User: The target is a VapB-type antitoxin from Acidianus.

Target sequence: MKIKIWKEWYDILLKLSKDKRTTLEELIKEIMKTKDCINLPRVNTSKKKEINLNLNYTEKEVLERIEKFLFCD

Starting antibody Fv, numbered sequentially along each chain: VH: EVQLVQSGAEVKKPGESLKISCKGSGYPFTDSNIGWVRQMPGKGLEWMGIINTRYSYARYSPSFQGQVTISADKSITTAYLQWSSLKASDTAMYYCARWPRGGDLYFDYWGQGTLVTVSS VL: DIVMTQTPLSSPVTLGQPASISCRSSQSLLNSDGNNYLSWLQQRPGQPPRLLIYKASNRDSGVPDRFSGSGAGTDFTLKISRVEAEDVGVYYCMQLYQLPLTFGGGTKVEIK

In silico complex, binder last:
């Protein structure tokens, strides 16, 4: 599937995946299966980045879960 | 009791490096974020950045991005603020503060401060 | 960036009289969860900042009930019902709604 995600959110997730020595796709799979969060303050967003993921979720489901993971909404 | 204990005052010359510390105790260190705040002499408070201690992920104020490094060592429950090359304008009091996990957004505990003086 | 504007800059008060400090943000601090992410901090002379109020109106543990916070959206107020000598210091509002986190310029409370 293809999703459009804020570049600022993508950059956070990419760094986390590198620090965990995993791929972005595997990190997002793990995030989708859990309910924990890291409680970052909100960030200004400017532009979106398209990424391709092999997941069995809708774009809406993925984006909503990523937002909750990052910011503990 | 929750405590944030910072390293002692520093007197440095321009161009020198410095790493100051903030040791957390009395709580699960990886359950919180640690923020750093600068207070220049006679001035107000400025947020410098925050680090998530579980993931070692740091975010910086644009004013401080590239100027300092924020890090943590969870094995000794300590966060750090580091300069590679100090300037006289870095003379200030530096505070660390705890940001609790779980969706509440505030700094509930503050360190005692570390005075950094940079002069020739 | 969210600009935080505090008034007054200085508040000389007679002991036992009330003090009121205003904080205005350049955009709403109201989150989707219904909370306003605004804190009030006290900094006594020579001391670190101390949390007084979080989420606009909640007193932190151990803060005397003479301190109260109110307001929502962009307009917030800290009140001290009866100023005591130990209340001398600088008070800051701080928004924690959005990065970069930002402070008001501070209000000095002093006894006249």
């Amino acid at each position: 599937m293809k999703i459009k995600i804020w570049k600022e959110w993508y950059d956070i997730l990419l760094k986390l995946s590198k620090d965990k020595r995993t791929t972005l796709e595997e990190l997002i799979k793990e995030i989708m299966k859990t309910k924990d969060c890291i409680n970052l303050p909100r960030v200004n967003t400017s532009k979106k980045k398209e990424i391709n993921l092999n997941l069995n979720y809708t774009e809406k489901e993925v984006l909503e879960r990523i937002e909750k993971f990052l910011f503990c909404d | 009791e929750v405590q944030l204990v910072q390293s002692g005052a520093e007197v440095k010359k321009p161009g020198e490096s410095l790493k100051i510390s903030c040791k957390g105790s009395g709580y699960p260190f990886t359950d919180s974020n640690i923020g750093w705040v600068r207070q220049m002499p006679g001035k107000g408070l400025e947020w410098m950045g925050i680090i998530n201690t579980r993931y070692s992920y740091a975010r910086y104020s644009p004013s401080f991005q590239g100027q300092v490094t924020i890090s943590a060592d969870k094995s000794i429950t300590t966060a750090y603020l580091q300069w590679s090359s100090l300037k006289a304008s870095d003379t200030a009091m530096y505070y660390c503060a705890r940001w609790p996990r779980g969706g509440d957004l505030y700094f509930d505990y503050w360190g005692q401060g570390t005075l950094v003086t940079v002069s020739s | 960036d969210i600009v935080m504007t505090q008034t007054p800059l200085s508040s000389p008060v007679t002991l036992g009289q009330p003090a009121s400090i205003s904080c205005r943000s350049s955009q709403s601090l109201l989150n989707s969860d219904g909370n306003n992410y605004l804190s009030w901090l006290q900094q006594r002379p020579g001391q670190p900042p101390r949390l007084l109020i979080y989420k606009a109106s909640n007193r932190d543990s151990g803060v005397p009930d003479r301190f109260s916070g109110s307001g929502a959206g962009t307009d917030f107020t800290l009140k001290i019902s009866r100023v005591e000598a130990e209340d001398v210091g600088v008070y800051y509002c701080m928004q924690l709604y959005q990065l970069p986190l930002t402070f008001g310029g501070g209000t000095k409370v002093e006894i006249k």

All structures and binding effects here are computed rather than measured, so they may be mistaken.

The first step is light-chain Y97E in CDR-L3, where the tyrosine only grazes target Arg42. Assess whether this swap damages binding.

Model: It does; predicted binding suffers. The variant has no reliable pose, so the glutamate's contacts are unknown. The faint original contact hardly explains the loss, though the ring may help shape the loop.

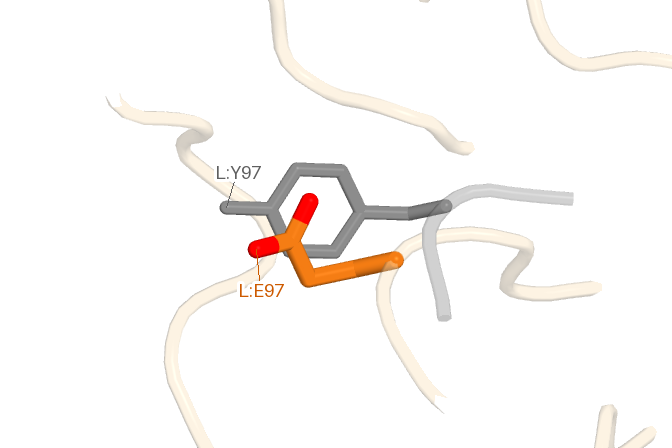
Light-chain Y97E, with the old side chain gray and the new one orange; target residues, blue in close-ups, are too distant to be drawn here. Here and below, any dashes link polar atoms that lie close in one sampled model; a bond that most other predictions lack is treated as absent in the text.

User: Heavy-chain Asn33 in CDR-H1 hydrogen-bonds to the backbone of target Asn39. In which direction does N33S push binding?

Model: Downward, in the prediction, and the complex is no longer placed with confidence. Serine can hydrogen-bond too, but it is probably too short to reach the same backbone.

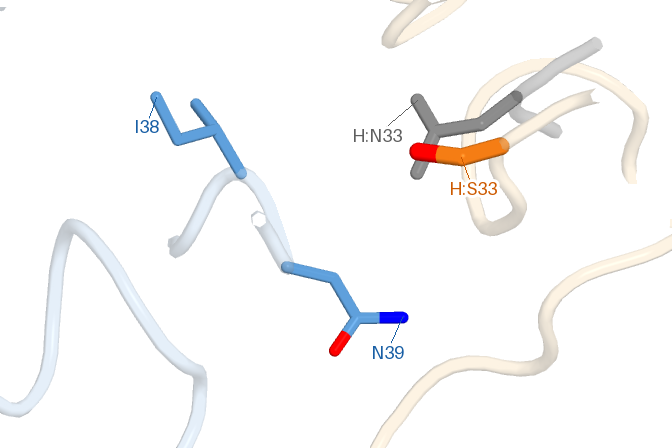
Heavy-chain N33S beside target Ile38 and Asn39.

User: Heavy-chain Leu105 in CDR-H3 just brushes target Asn39. Is binding enhanced by L105T?

Model: No, it is predicted to diminish, and no dependable pose emerges. So light a contact explains little. The smaller, beta-branched threonine may support the loop less well.

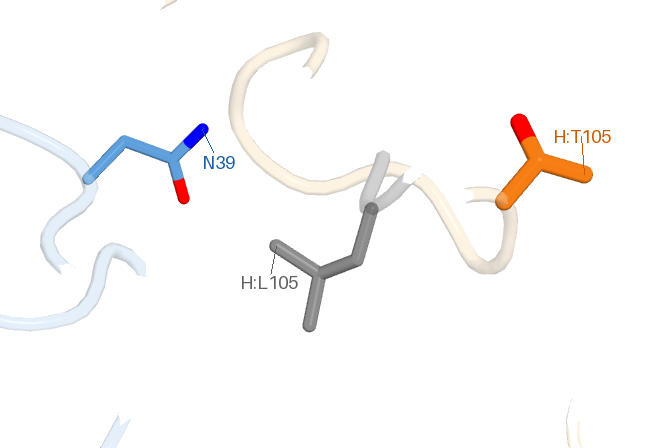
Heavy-chain L105T near target Asn39.

User: Heavy-chain Trp99 in CDR-H3 hydrogen-bonds to the target's Asn39 backbone and rests against its Pro41. Is the W99A variant still predicted to hold onto the target as well as before?

Model: No, it is expected to hold on less well, and its placement is uncertain. Alanine lacks both the indole NH and the broad ring, so it presumably gives up both interactions.

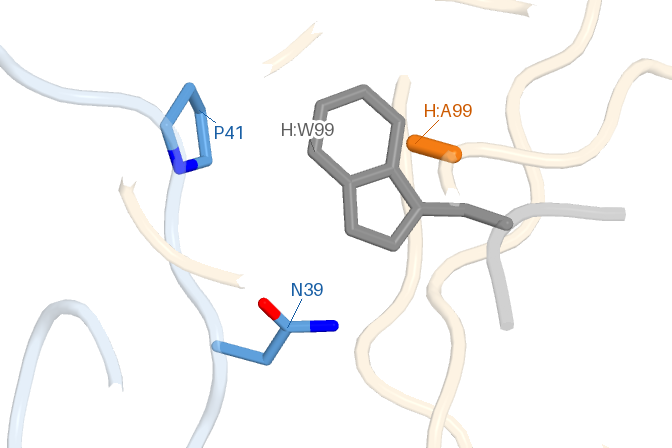
Heavy-chain W99A with target Asn39 and Pro41.

User: Heavy-chain W99P replaces the same tryptophan, next to target Asn39 and Pro41, with proline. Predict the consequence for target engagement.

Model: Probably weaker engagement, again without a trustworthy pose. Proline has no hydrogen-bond donor and restricts the backbone. Both swaps suggest that the indole itself matters, and Trp99 stays.

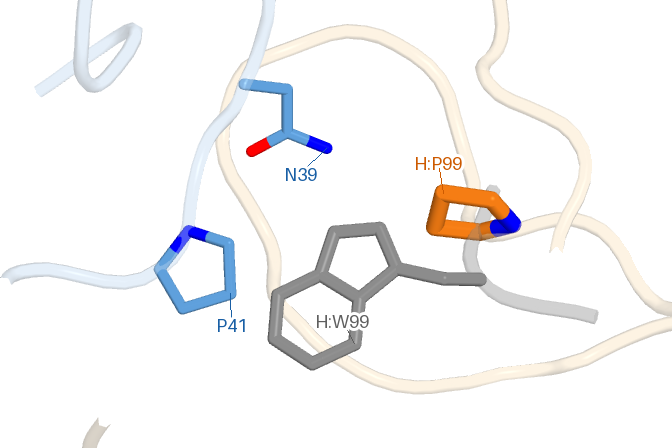
Heavy-chain W99P with target Asn39 and Pro41.

User: Heavy-chain Thr53 in CDR-H2 has no lasting contact with the target. Would the T53L variant be expected to bind less well than the parent?

Model: No, comparable binding is expected. Leucine finds no consistent contact either, which likely explains why the swap matters so little. The parent keeps threonine and is still the starting design.

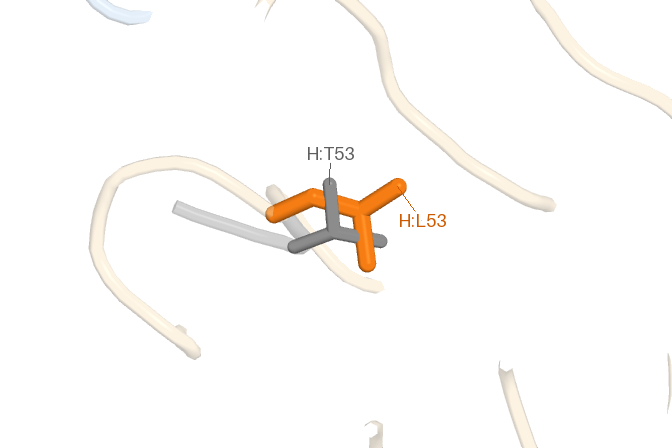
Heavy-chain T53L, with no target residue near enough to draw.

User: Heavy-chain Pro100 in CDR-H3 hydrogen-bonds through its backbone to target Asn39. Assess whether P100N damages binding.

Model: It does; modelled binding suffers, and the pose becomes uncertain. Asparagine has the same backbone carbonyl, so a plausible explanation is that proline's rigidity holds that group in position.

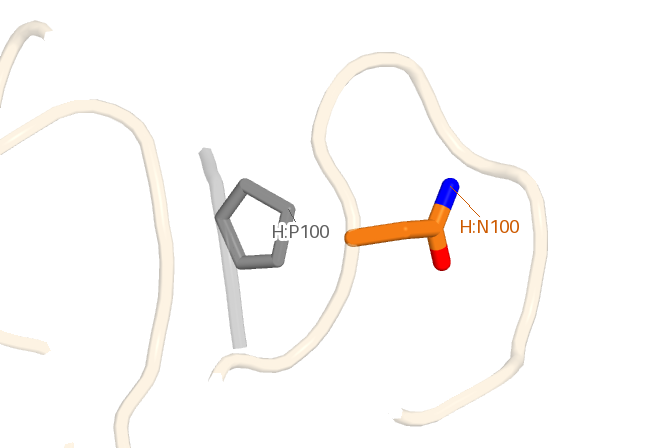
Heavy-chain P100N, with no target residue within drawing range.

User: Heavy-chain Tyr57 in CDR-H2 lies against target Ile12, Lys15 and Leu40. In which direction does Y57F push binding?

Model: Upward, by prediction, and this variant becomes the parent. Phenylalanine contacts target Ile12, Lys15 and Leu16. Elsewhere, heavy-chain Asn33 adds a hydrogen bond to the target's Ile38 backbone, and heavy-chain Tyr55 reaches target Lys20. Removing the hydroxyl probably lets the ring settle better on this largely nonpolar helical surface, without the cost of burying a polar group.

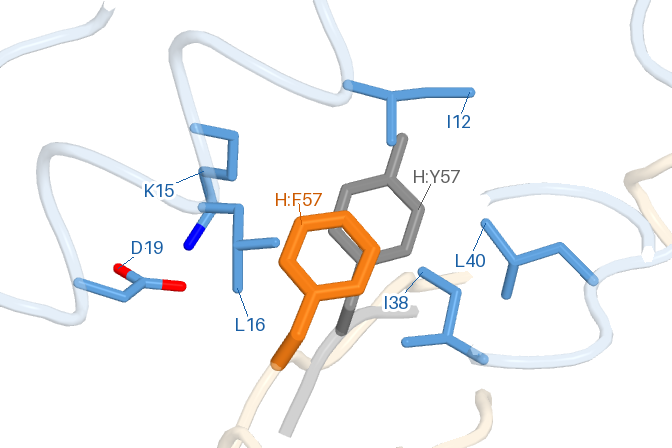
Heavy-chain Y57F among target Ile12, Lys15, Leu16 and Leu40.

User: Nearby, heavy-chain Tyr55 touches target Leu16, Lys20, Ile38 and Phe69, and hydrogen-bonds to target Asp36. Is binding enhanced by Y55K?

Model: No, predicted binding is greatly diminished, with no credible pose. Lysine could in principle pair with the aspartate, but it probably cannot replace a ring among those hydrophobic side chains. It may also be repelled by target Lys20.

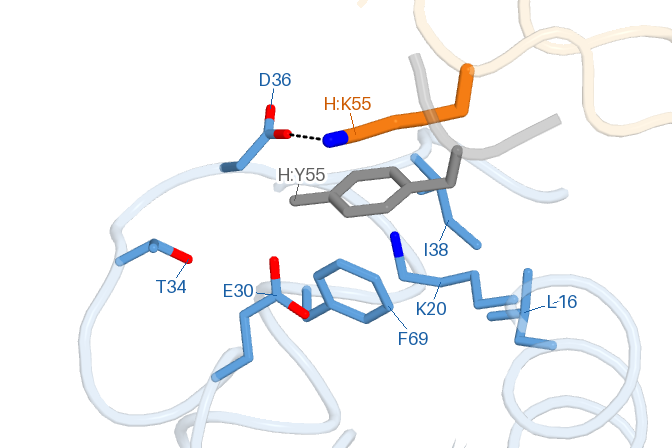
Heavy-chain Y55K among target Leu16, Lys20, Asp36, Ile38 and Phe69.

User: Light-chain Leu99 in CDR-L3 sits against target Pro41 and Val43, with a backbone-to-backbone hydrogen bond to target Arg42. Is L99Q still expected to hold onto the target as well as before?

Model: Yes, and it is predicted to hold even better, so the swap joins the parent. Glutamine keeps those contacts and adds a hydrogen bond to the target's Pro41 backbone. Heavy-chain Ile50 and Arg59 also pick up contacts with target Pro41 and Leu40, respectively. Glutamine likely suits this loop because its methylenes preserve packing while its amide satisfies an exposed backbone group.

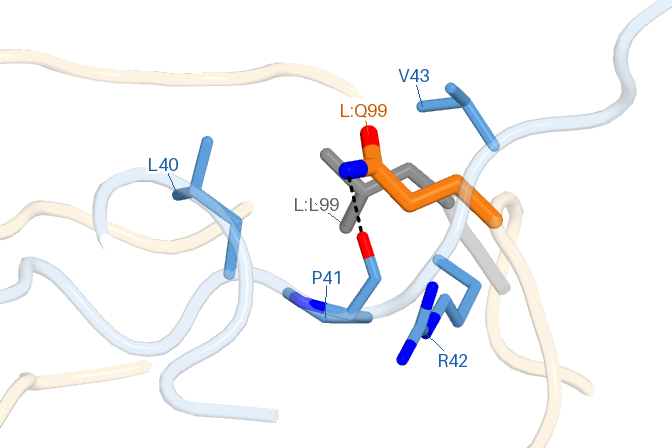
Light-chain L99Q alongside target Leu40, Pro41, Arg42 and Val43.

User: Heavy-chain Arg54 in CDR-H2 makes only glancing contact with target Asp36. Predict the consequence of R54Y for engagement.

Model: Probably weaker engagement. Tyrosine makes no persistent target contact, although heavy-chain Arg101 gains a hydrogen bond to the target's Cys37 backbone. Arg54 may supply an attraction to the aspartate that needs little direct contact, and it is retained.

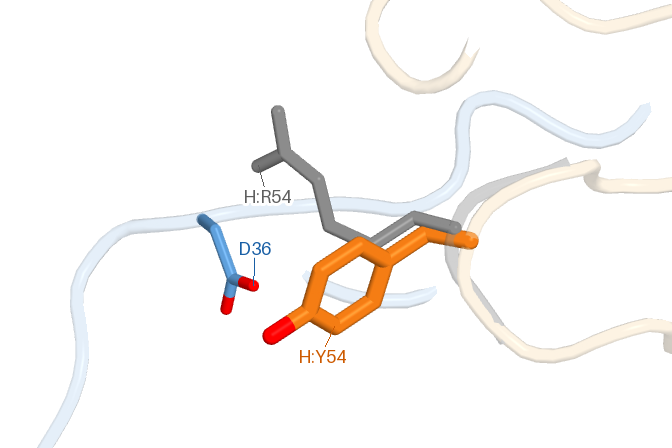
Heavy-chain R54Y near target Asp36.

User: In the current parent, light-chain Gln98 in CDR-L3 leans on target Arg42. Would the Q98V variant be predicted to bind less well?

Model: No; better binding is predicted, and valine is carried forward. It also leans on target Arg42, while light-chain Asp33 comes close to target Asp73, a normally unfavorable pairing of like charges. These contacts do not explain the gain. Perhaps the less flexible valine offers similar packing with less loss of motion.

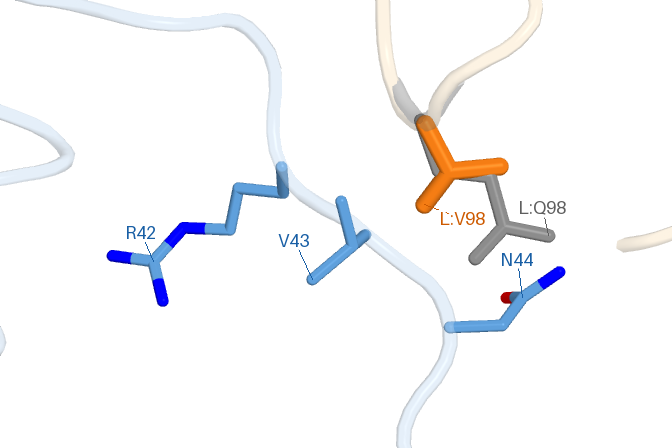
Light-chain Q98V beside target Arg42, Val43 and Asn44.

User: Heavy-chain Asn52 in CDR-H2 nestles against target Ile38 and hydrogen-bonds to its backbone. Assess whether N52R damages binding.

Model: It does; computed binding suffers badly, and no convincing pose remains. The long, charged arginine probably cannot be accommodated where the target loop comes so close.

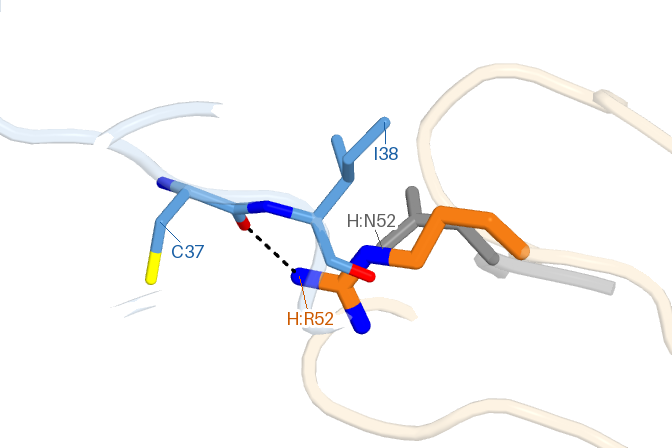
Heavy-chain N52R next to target Cys37 and Ile38.

User: Heavy-chain Asn33 now hydrogen-bonds to the backbones of target Ile38 and Asn39. In which direction does N33D push binding?

Model: Steeply downward, in the prediction, with the pose left unresolved. Aspartate keeps the size but exchanges the amide's donor group for a charged oxygen, a poor partner for backbone carbonyls. Together with N33S, this suggests the position needs both reach and hydrogen-bond donation.

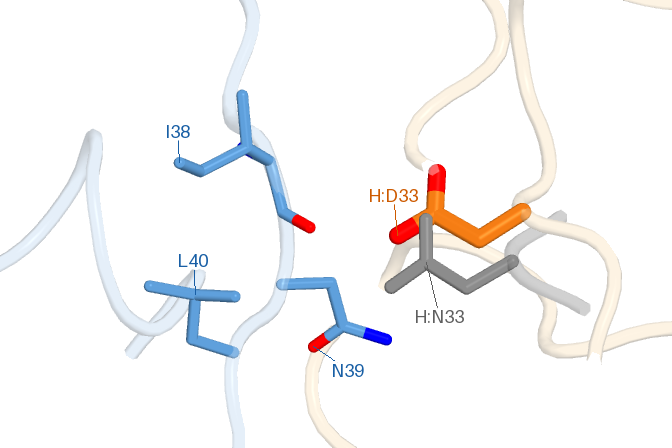
Heavy-chain N33D with target Ile38, Asn39 and Leu40.

User: Heavy-chain Ile50 in CDR-H2 presses against target Pro41. Is binding enhanced by I50Q?

Model: No, it is expected to be much diminished. Glutamine still touches the proline, and heavy-chain Arg101 gains a salt bridge with target Asp36, but heavy-chain Tyr55 loses contact with target Leu16 and Lys20. An amide in this nonpolar spot may be costly to bury and may shift the neighboring packing.

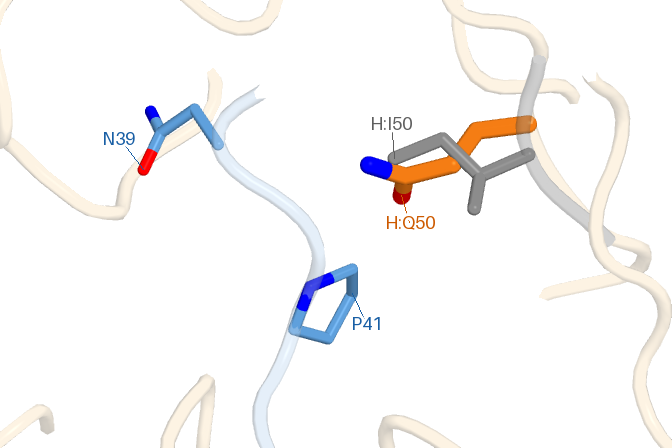
Heavy-chain I50Q near target Asn39 and Pro41.

User: Heavy-chain N52S returns to the asparagine that touches target Ile38 and bonds to its backbone. Is this variant still expected to hold on as well as the parent?

Model: Yes, and even better according to the prediction, making it the new parent. Serine still touches Ile38 but drops the hydrogen bond. Heavy-chain Arg54 and Tyr55 gain packing against target Asp36, as does heavy-chain Phe57 against target Ile38. Meanwhile, Tyr55 leaves target Leu16 and Lys20, and heavy-chain Asp104 loses a backbone hydrogen bond to target Asn39.

Given the arginine result, small size seems to matter more here than the hydrogen bond, perhaps letting CDR-H2 settle closer to the target loop. Since I50Q sheds the same Tyr55 contacts, their loss alone is unlikely to explain that earlier decline.

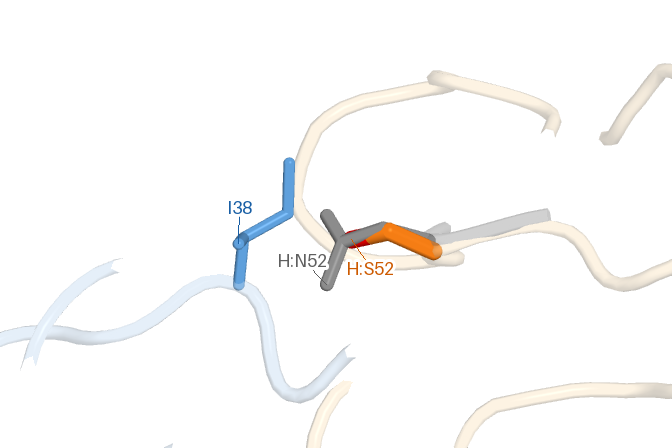
Heavy-chain N52S beside target Ile38.

User: Which design comes out best overall?

Model: The one combining heavy-chain N52S and Y57F with light-chain Q98V and L99Q. It is predicted to bind far better than the starting design, with a confidently modelled interface.

Final sequence: VH: EVQLVQSGAEVKKPGESLKISCKGSGYPFTDSNIGWVRQMPGKGLEWMGIISTRYSFARYSPSFQGQVTISADKSITTAYLQWSSLKASDTAMYYCARWPRGGDLYFDYWGQGTLVTVSS VL: DIVMTQTPLSSPVTLGQPASISCRSSQSLLNSDGNNYLSWLQQRPGQPPRLLIYKASNRDSGVPDRFSGSGAGTDFTLKISRVEAEDVGVYYCMQLYVQPLTFGGGTKVEIK

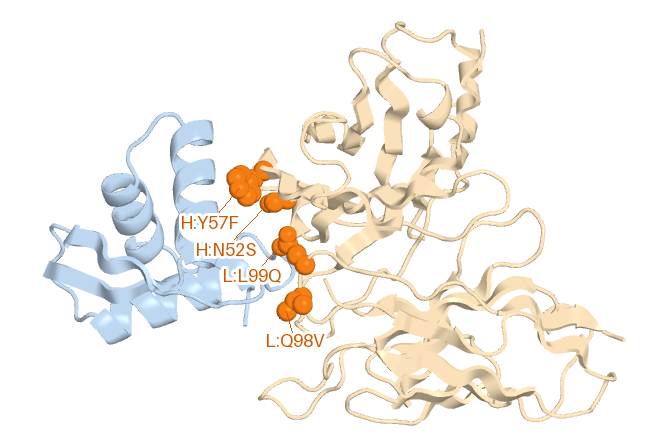
The whole final complex, with the target pale blue, the binder pale orange and the side chains that differ from the start as orange spheres.

User: What does this target want from a binder?

Model: The predictions favor neutral hydrogen-bond donors along the backbone of the target's Ile38 to Pro41 stretch, supplied by heavy-chain Asn33 and Trp99 and light-chain Gln99. They favor nonpolar packing around target Pro41, from heavy-chain Ile50 and Trp99 and light-chain Leu101, and a compact light-chain Val98 against target Arg42, Val43 and Asn44.

In heavy-chain CDR-H2, they favor Phe57 on the patch formed by target Ile12, Lys15, Leu16, Ile38 and Leu40, with Arg59 of the same CDR alongside. Heavy-chain Tyr55 covers target Ile38 and Phe69 and hydrogen-bonds to target Asp36, which also forms a salt bridge with heavy-chain Arg54. Heavy-chain position 52 does best with a small side chain.

On the heavy chain, the predictions argue against shortening or charging Asn33, making Ile50 polar, or putting arginine at 52, tyrosine at 54 or lysine at 55. They also favor keeping heavy-chain Trp99 and Pro100, along with heavy-chain Leu105 and light-chain Tyr97, even though those last two scarcely meet the target.